Antibody mutations against a DUF523 domain-containing protein

A glutamine on one helix stands out on the target, a bacterial DUF523 domain-containing protein, because both chains of the starting antibody Fv meet it. Every structure and binding outcome here is computed rather than measured.

Target: MRYALISSCLIGLNTKYDGTNNLRKEVVERLKNEYILIPICPEQLGGLPTPRNPCEIKDGRVIDITGRDFTDNFYKGAYEALKLASFFGAQIAFLKSKSPSCGCGKIYDGSFSGELVEGNGITAAVFMQNGIKVVCID

Starting design: VH: EVQLVESGAEVKKPGSSVKVSCKASGGLFRYPENTWVRQAPGQGLEWVGGFILFDDKKNYAQKFQGRVTITADESTSTAYMELTSLTSEDTAVYYCARLFFIRHTKDSPWGQGTLVTVSS VL: DIQLTQSPSSLSASVGDRVTITCQASQDIRNVFNWYQQKPGKAPNLLIYDASRLHTGVPSRFRGSGSGTDFTFTISSLQPEDIATYYCQQDLFNRVTFGQGTRLEIK

Structure prediction before any mutation:
Amino acid sequence: MRYALISSCLIGLNTKYDGTNNLRKEVVERLKNEYILIPICPEQLGGLPTPRNPCEIKDGRVIDITGRDFTDNFYKGAYEALKLASFFGAQIAFLKSKSPSCGCGKIYDGSFSGELVEGNGITAAVFMQNGIKVVCID
Amino acid sequence: EVQLVESGAEVKKPGSSVKVSCKASGGLFRYPENTWVRQAPGQGLEWVGGFILFDDKKNYAQKFQGRVTITADESTSTAYMELTSLTSEDTAVYYCARLFFIRHTKDSPWGQGTLVTVSS
Amino acid sequence: DIQLTQSPSSLSASVGDRVTITCQASQDIRNVFNWYQQKPGKAPNLLIYDASRLHTGVPSRFRGSGSGTDFTFTISSLQPEDIATYYCQQDLFNRVTFGQGTRLEIK
Repeated sequence: MRYALISSCLIGLNTKYDGTNNLRKEVVERLKNEYILIPICPEQLGGLPTPRNPCEIKDGRVIDITGRDFTDNFYKGAYEALKLASFFGAQIAFLKSKSPSCGCGKIYDGSFSGELVEGNGITAAVFMQNGIKVVCID
Repeated sequence: EVQLVESGAEVKKPGSSVKVSCKASGGLFRYPENTWVRQAPGQGLEWVGGFILFDDKKNYAQKFQGRVTITADESTSTAYMELTSLTSEDTAVYYCARLFFIRHTKDSPWGQGTLVTVSS
Repeated sequence: DIQLTQSPSSLSASVGDRVTITCQASQDIRNVFNWYQQKPGKAPNLLIYDASRLHTGVPSRFRGSGSGTDFTFTISSLQPEDIATYYCQQDLFNRVTFGQGTRLEIK
């Protein structure tokens, strides 16, 4: 059975910015039949606490709702997560959609207004650039 | 808002080396990738190398392996590309560039280019 | 390293024509693939990223498609300001390759 990475909030860990989770019980049970799942929270791997302010990406920078810049933390976490993928030989990651770290295809536009634009979160982009398939989970 | 400014044109003799600088203004030097691309007169674009700041890796095109060194000075927000053992084949414009992730910004993160001429 | 074979090397077309440029990768690069435009004396400008997504401010007449090894770039209705050289580019594993370029001229 192959290894895969998964956003930790999807398996029920309280690693979301507000201290809650995004448990997707049916999806996770199906994935457990096919993969050995390795939970990651790239924002925590990058040194950010839980809870923390929400972030969005604007002009290539990761900014929280009060205007503070966490771009370095997000890239640090992304590359730490990539080390886990390499250590376990994981070639696929199941990531939470729309997240500034884990989202793919669509992300929030940096205005904190619910508006979506085309783009990827920092970890998703790093994974894709390094040959890891990213599947986003709503 | 982010601007990359390169050092001025240089004329070099075969066998010598050149060090081109690339200073980022208004932004953190620690953006995820710094890339160097060259273009000989009338020719296409050719990747020289680059680095990922958080990965401690430097990637050099095979053609330049052993002749190129890419470094950075975070205190001055400046990256450097040094190419040694120059020949006339190295005559080109050398561009520094940043980051595919900046694709969502209206800025183009390419330097203006540095002409390096290698002639005896 | 991954090779990109771009075709044609040069192309002449009239204003209003549909222009097509192709690029083939030597191995599967999924959609880690971009298109650039370069005008004489200028640095390249990104047009299309992730094979098919328009960069901010790029006119909608530019389109990209494909994945894996075969990629296509089109201009639906050629404009005079589109005179340039076009390059395909990939950066999988943070190693960059450019195609040879396509010089586009107006008849």

Numbering runs sequentially along each chain. Antibody residues are marked heavy or light, and all others belong to the target. Each design is compared with the current lead, initially the starting design.

Q: Does heavy Arg30Asn reduce the binder's hold on the target?

A: Yes, the predicted hold is reduced. In CDR-H1, arginine forms a salt bridge with target Asp72, whereas neutral asparagine only rests against it. Losing the charge pair probably contributes, though packing against Gln129 and Lys133 also diminishes.

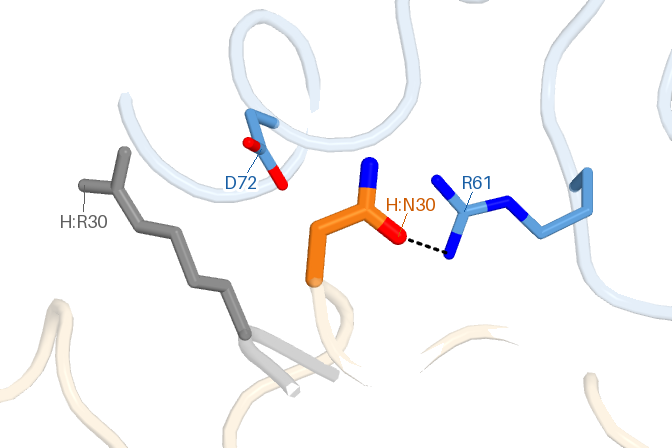
Heavy Arg30Asn, with the old side chain gray, the new one orange, and target Arg61 and Asp72 blue. Dashes in these pictures mark polar contacts in a single prediction; a bond that most other predictions lack is treated as absent in the text.

Q: If we make heavy Tyr31Gln + heavy Phe100Gly + heavy Phe101Tyr + light Leu92His, do we lose affinity?

A: Yes, predicted affinity falls sharply, and no reliable pose emerges. Glycine removes the ring covering target Ala125 and Gln129, while the other replaced residues only graze the target. No single mutation can be blamed.

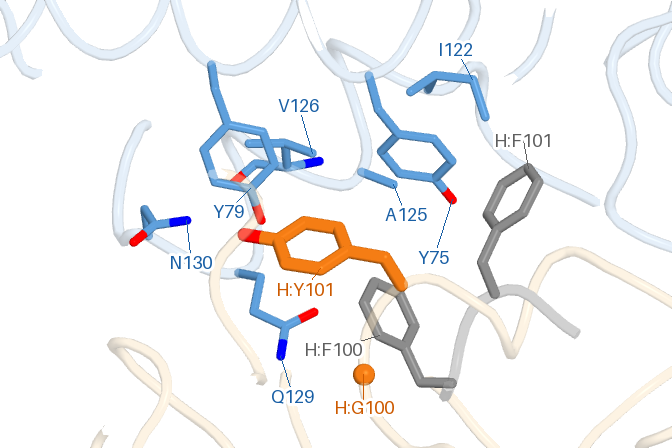
Heavy Phe101Tyr + heavy Phe100Gly, overlaid on the lead's pose near target Tyr75, Ala125 and Gln129.

Q: What is the expected effect of light Arg30Tyr + light Tyr49Trp + light Leu92Ser + light Asn94Asp?

A: It is expected to diminish binding greatly. In the lead, light Arg30 lies against target Lys133 and light Asn94 hydrogen-bonds to Gln129. Both contacts may suffer, but the variant cannot be placed confidently.

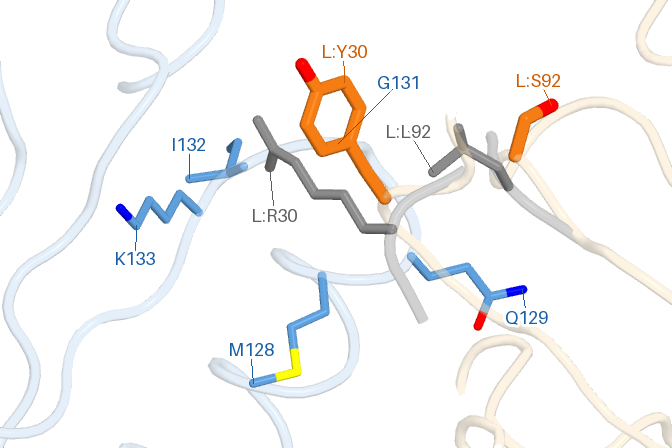
Light Arg30Tyr + light Leu92Ser, overlaid on the lead's pose near target Gln129 and Lys133.

Q: Any binding penalty from heavy Phe54Leu + heavy Phe101Thr + light Arg53Tyr + light Asn94Ile?

A: Yes, a large predicted penalty, with no dependable pose. The mutations remove a ring lying against target Tyr75 and Tyr79, the charge paired with Glu118, and the amide beside Gln129. Any of these losses could matter.

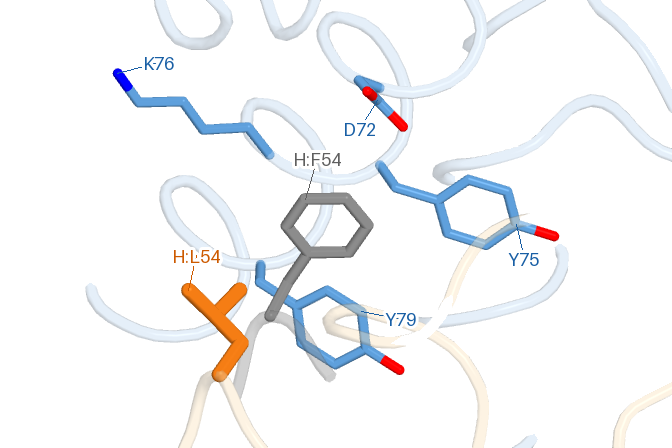
Heavy Phe54Leu beside target Asp72, Tyr75 and Tyr79.

Q: Does heavy Pro32Ala + heavy Asp55Tyr + light Arg30Trp + light Asn94Arg loosen the hold?

A: Yes, the modelled hold is much weaker. Alanine loses proline's contact with target Tyr75, yet tyrosine adds Leu82, tryptophan spreads over Gly131 to Lys133, and arginine makes a backbone hydrogen bond with Gln129. These richer contacts do not explain the decline.

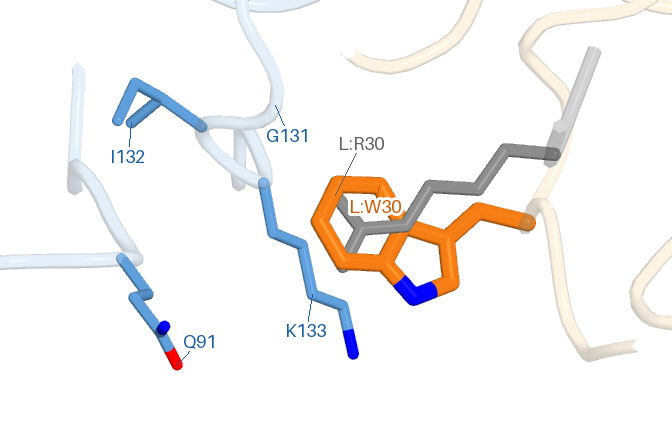
Light Arg30Trp beside target Gly131, Ile132 and Lys133.

Q: If we make heavy Phe54Trp + light Tyr49His + light Leu92Ala + light Phe93Thr, do we lose affinity?

A: Yes, computed affinity falls steeply, and the pose is uncertain. In the lead's CDR-L3, light Phe93 bonds backbone to backbone with target Gln129 and covers Asn130 and Gly131. Threonine might support this poorly, or tryptophan might crowd Tyr75 and Tyr79.

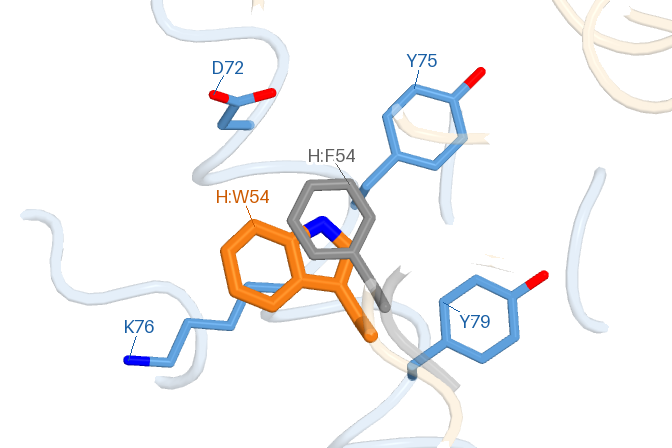
Heavy Phe54Trp beside target Tyr75, Lys76 and Tyr79.

Q: How is heavy Arg30Asn + heavy Phe54Tyr + heavy Phe101Val + light Arg30Gly expected to affect binding?

A: It is expected to diminish binding. The new tyrosine hydrogen-bonds to target Asp72, but the salt bridge to that residue disappears, as does light Arg30's contact with Lys133. The losses plausibly outweigh the gain.

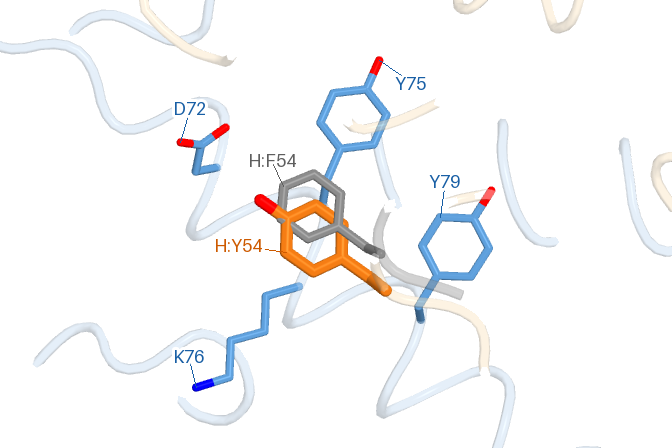
Heavy Phe54Tyr beside target Asp72, Tyr75, Lys76 and Tyr79.

Q: Any binding penalty from heavy Phe100His?

A: None; it is a predicted bonus, and this design becomes the current lead. The CDR-H3 histidine keeps contact with target Gln129 but leaves Ala125. The pose shifts, bringing heavy Tyr31 against Thr71 and into a hydrogen bond with Asp72, while some packing on Tyr79 is lost. A smaller, polar ring may suit the glutamine and permit this resettling.

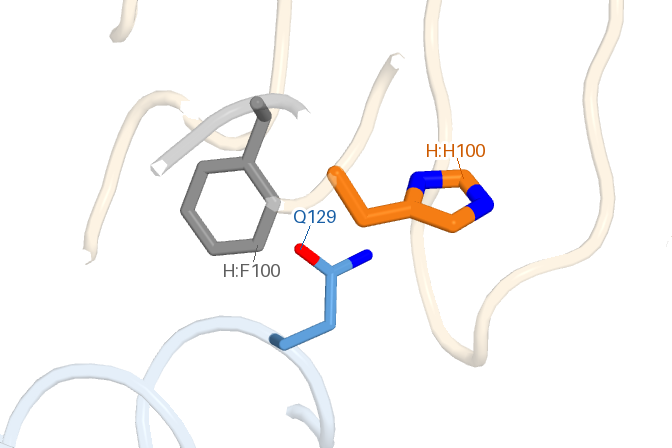
Heavy Phe100His near target Gln129, with the old binder overlaid on the new pose.

Q: Does heavy Tyr31Met + heavy His100Asn + light Asn94Gln reduce the hold?

A: Yes, the predicted hold is greatly reduced. Both heavy positions lose steady contact, and the light position's hydrogen bond moves from target Gln129 to Tyr79 as the pose shifts. Heavy Arg103 also releases Gln129, suggesting that several anchors fail together.

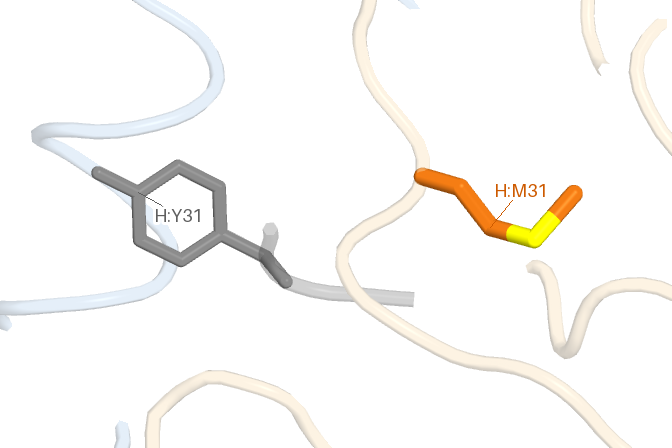
Heavy Tyr31Met, with the old binder overlaid on the new pose and no target residue close enough to draw.

Q: If we make heavy Arg30Tyr + heavy Phe54Leu + heavy Lys57Leu + light Arg53Gln, do we lose affinity?

A: Yes, predicted affinity drops sharply, leaving no trustworthy pose. The arginines that pair with target Asp72 and Glu118 are gone, along with the ring against Tyr75, Lys76 and Tyr79. Lost charge and lost packing may both contribute.

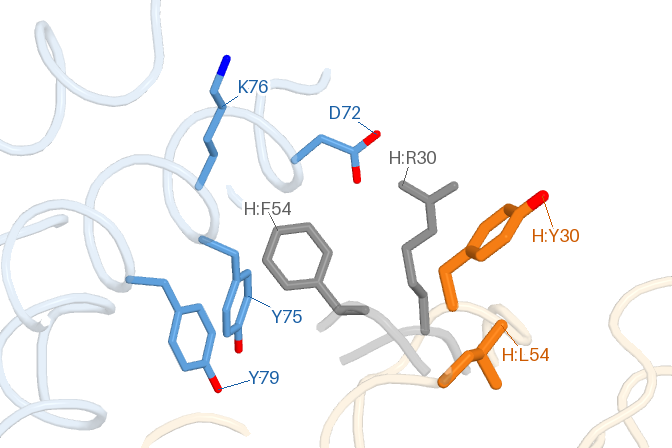
Heavy Phe54Leu + heavy Arg30Tyr, overlaid on the lead's pose near target Asp72, Tyr75 and Tyr79.

Q: What should we expect from heavy Leu28Tyr + heavy Lys106Ile + light Val32Met + light Phe93Ile?

A: Binding is expected to diminish greatly. In the lead, heavy Leu28 touches target Gly60 and Arg61, heavy Lys106 hydrogen-bonds to Glu118's backbone, and light Phe93 covers Asn130 and Gly131. The variant's placement is too uncertain to show which change matters.

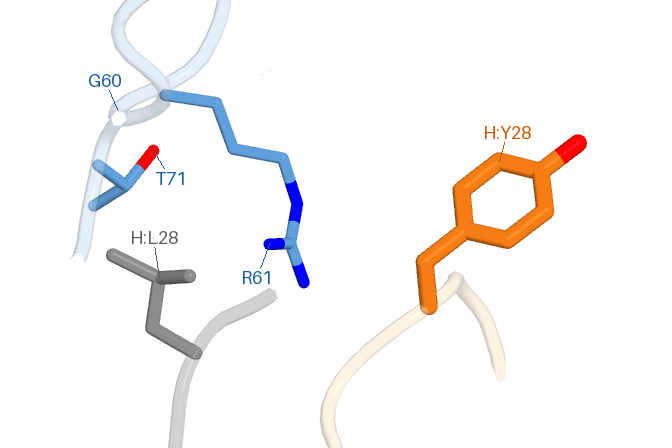
Heavy Leu28Tyr, overlaid on the lead's pose near target Gly60, Arg61 and Thr71.

Q: Any binding penalty from heavy Arg103Lys + light Leu92Glu + light Phe93Tyr?

A: Yes, a severe computed penalty. Heavy Arg103 hydrogen-bonds to target Asn120 and Gln129 in the lead, and both light positions face Gln129 to Gly131. An added charge or hydroxyl may fit poorly there, though no reliable pose supports that guess.

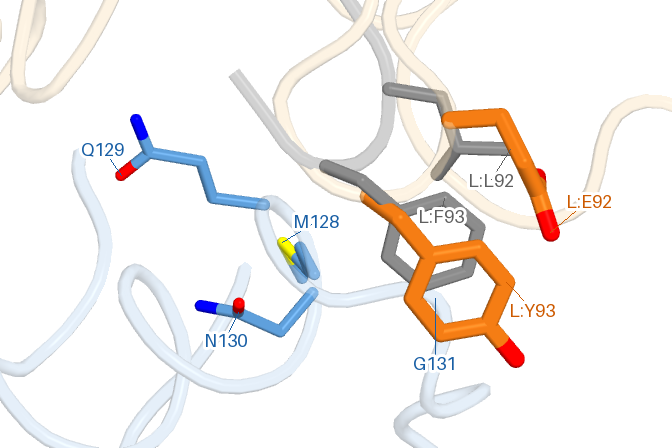
Light Phe93Tyr + light Leu92Glu beside target Gln129, Asn130 and Gly131.

Q: Does heavy Tyr31Leu loosen the hold?

A: Yes, the modelled hold is reduced. Tyrosine lies against target Thr71, Asp72 and Tyr75 and hydrogen-bonds to Asp72, whereas leucine makes no lasting contact. The pose shifts, and heavy His104 loses Tyr75 and Ala125. Leucine probably lacks the reach and polarity this helix favors.

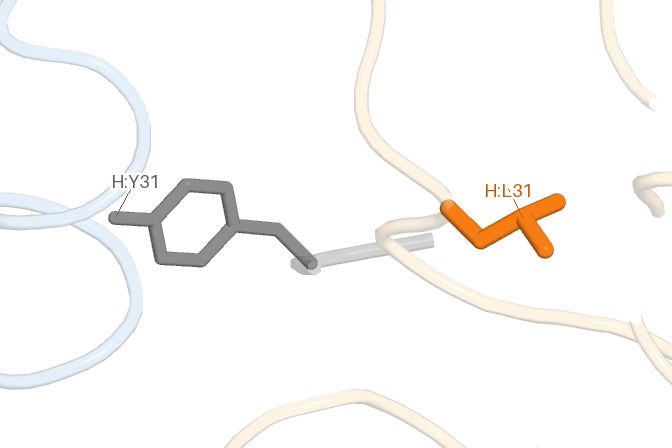
Heavy Tyr31Leu, with the old binder overlaid on the new pose and no target residue within drawing range.

Q: If we make heavy Phe54Tyr + heavy Ile102Leu + heavy Arg103Lys, do we lose affinity?

A: No, we gain predicted affinity, and this becomes the current lead. Where isoleucine has no steady partner, leucine nestles against target Ile57, Gly60 and Ile122. Tyrosine keeps only Tyr79, lysine gives up arginine's hydrogen bonds, and heavy Arg30 loses its salt bridge. New hydrophobic packing may outweigh these losses, but no mutation is tested alone.

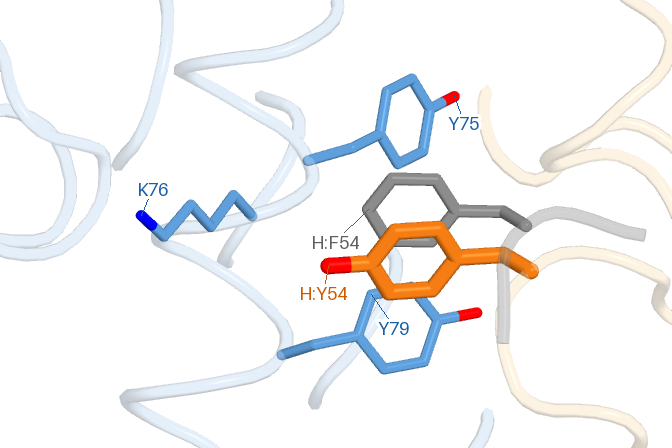
Heavy Phe54Tyr beside target Tyr75, Lys76 and Tyr79.

Q: What is the expected effect of heavy Asp55Leu + heavy Phe101Val + heavy His104Gly + heavy Thr105Ser?

A: It is expected to enhance binding, so all four mutations join the current lead. Leucine settles against target Tyr79, which aspartate only brushes. Valine retains phenylalanine's partners, glycine gives up histidine's, and serine stays peripheral. Heavy Tyr31 gains a backbone hydrogen bond to Tyr79, and heavy Tyr54 hydrogen-bonds to Glu80. A closer fit along this helix may explain the combined gain.

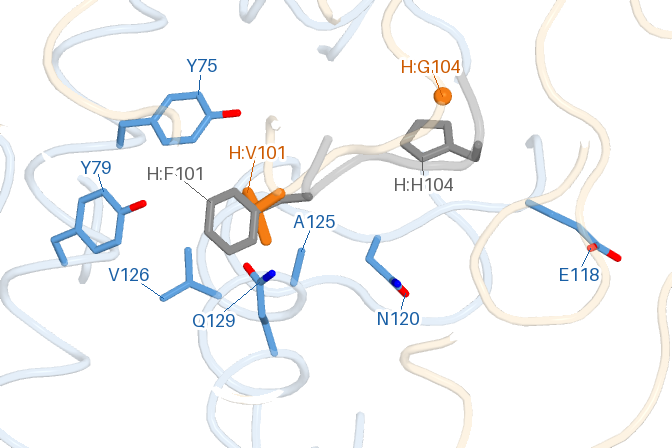
Heavy Phe101Val + heavy His104Gly near target Tyr75, Glu118, Val126 and Gln129.

Q: Any binding penalty from heavy Ile52Lys?

A: Yes, a large predicted penalty. Both side chains only skim target Tyr79 from CDR-H2, with lysine also grazing Gln129. Heavy Tyr31 loses its bond to Tyr79, while light Asn94 gains one to Asn130. These small changes hardly explain the drop, though an unpaired charge near the interface might.

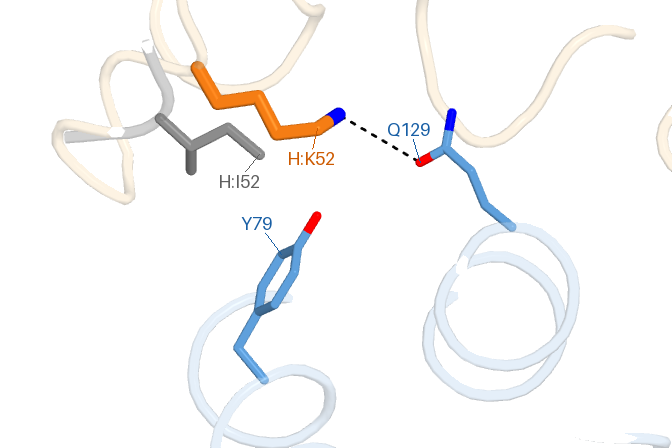
Heavy Ile52Lys beside target Tyr79 and Gln129.

The best design has a confidently modelled interface and is predicted to bind far better than the start. Its light chain is unchanged, and its heavy chain carries Phe54Tyr + Asp55Leu + Phe100His + Phe101Val + Ile102Leu + Arg103Lys + His104Gly + Thr105Ser.

Final design: VH: EVQLVESGAEVKKPGSSVKVSCKASGGLFRYPENTWVRQAPGQGLEWVGGFILYLDKKNYAQKFQGRVTITADESTSTAYMELTSLTSEDTAVYYCARLHVLKGSKDSPWGQGTLVTVSS VL: DIQLTQSPSSLSASVGDRVTITCQASQDIRNVFNWYQQKPGKAPNLLIYDASRLHTGVPSRFRGSGSGTDFTFTISSLQPEDIATYYCQQDLFNRVTFGQGTRLEIK

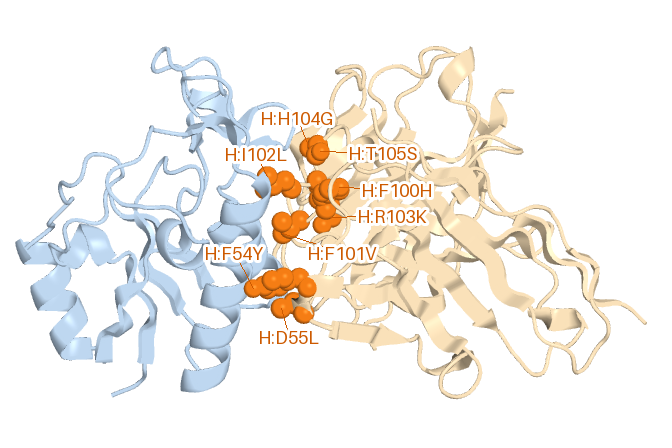
The final complex, with the target pale blue, the binder pale orange and the mutated side chains as orange spheres.

The predictions favor tyrosines at heavy 31 and 54, combining packing with hydrogen bonds along the target helix from Asp72 to Glu80. They also favor aliphatic side chains: heavy Leu28 against Tyr75, heavy Leu55 against Tyr79, heavy Val101 against Ala125 and Val126, and heavy Leu102 against Ile57 and Ile122. Histidine is preferred at heavy 100, the only gain traced to a single mutation.

Polar contacts complete the modelled interface. Light Asp91 and the backbone of light Phe93 hydrogen-bond to target Gln129, light Arg30 bonds to Gly131's backbone, light Arg53 pairs with Glu118, and heavy Asp107 pairs with Arg61. The predictions disfavor lysine at heavy 52 and leucine at heavy 31. They also favor leaving the light chain alone, since every design altering it fares worse, although each carries several mutations.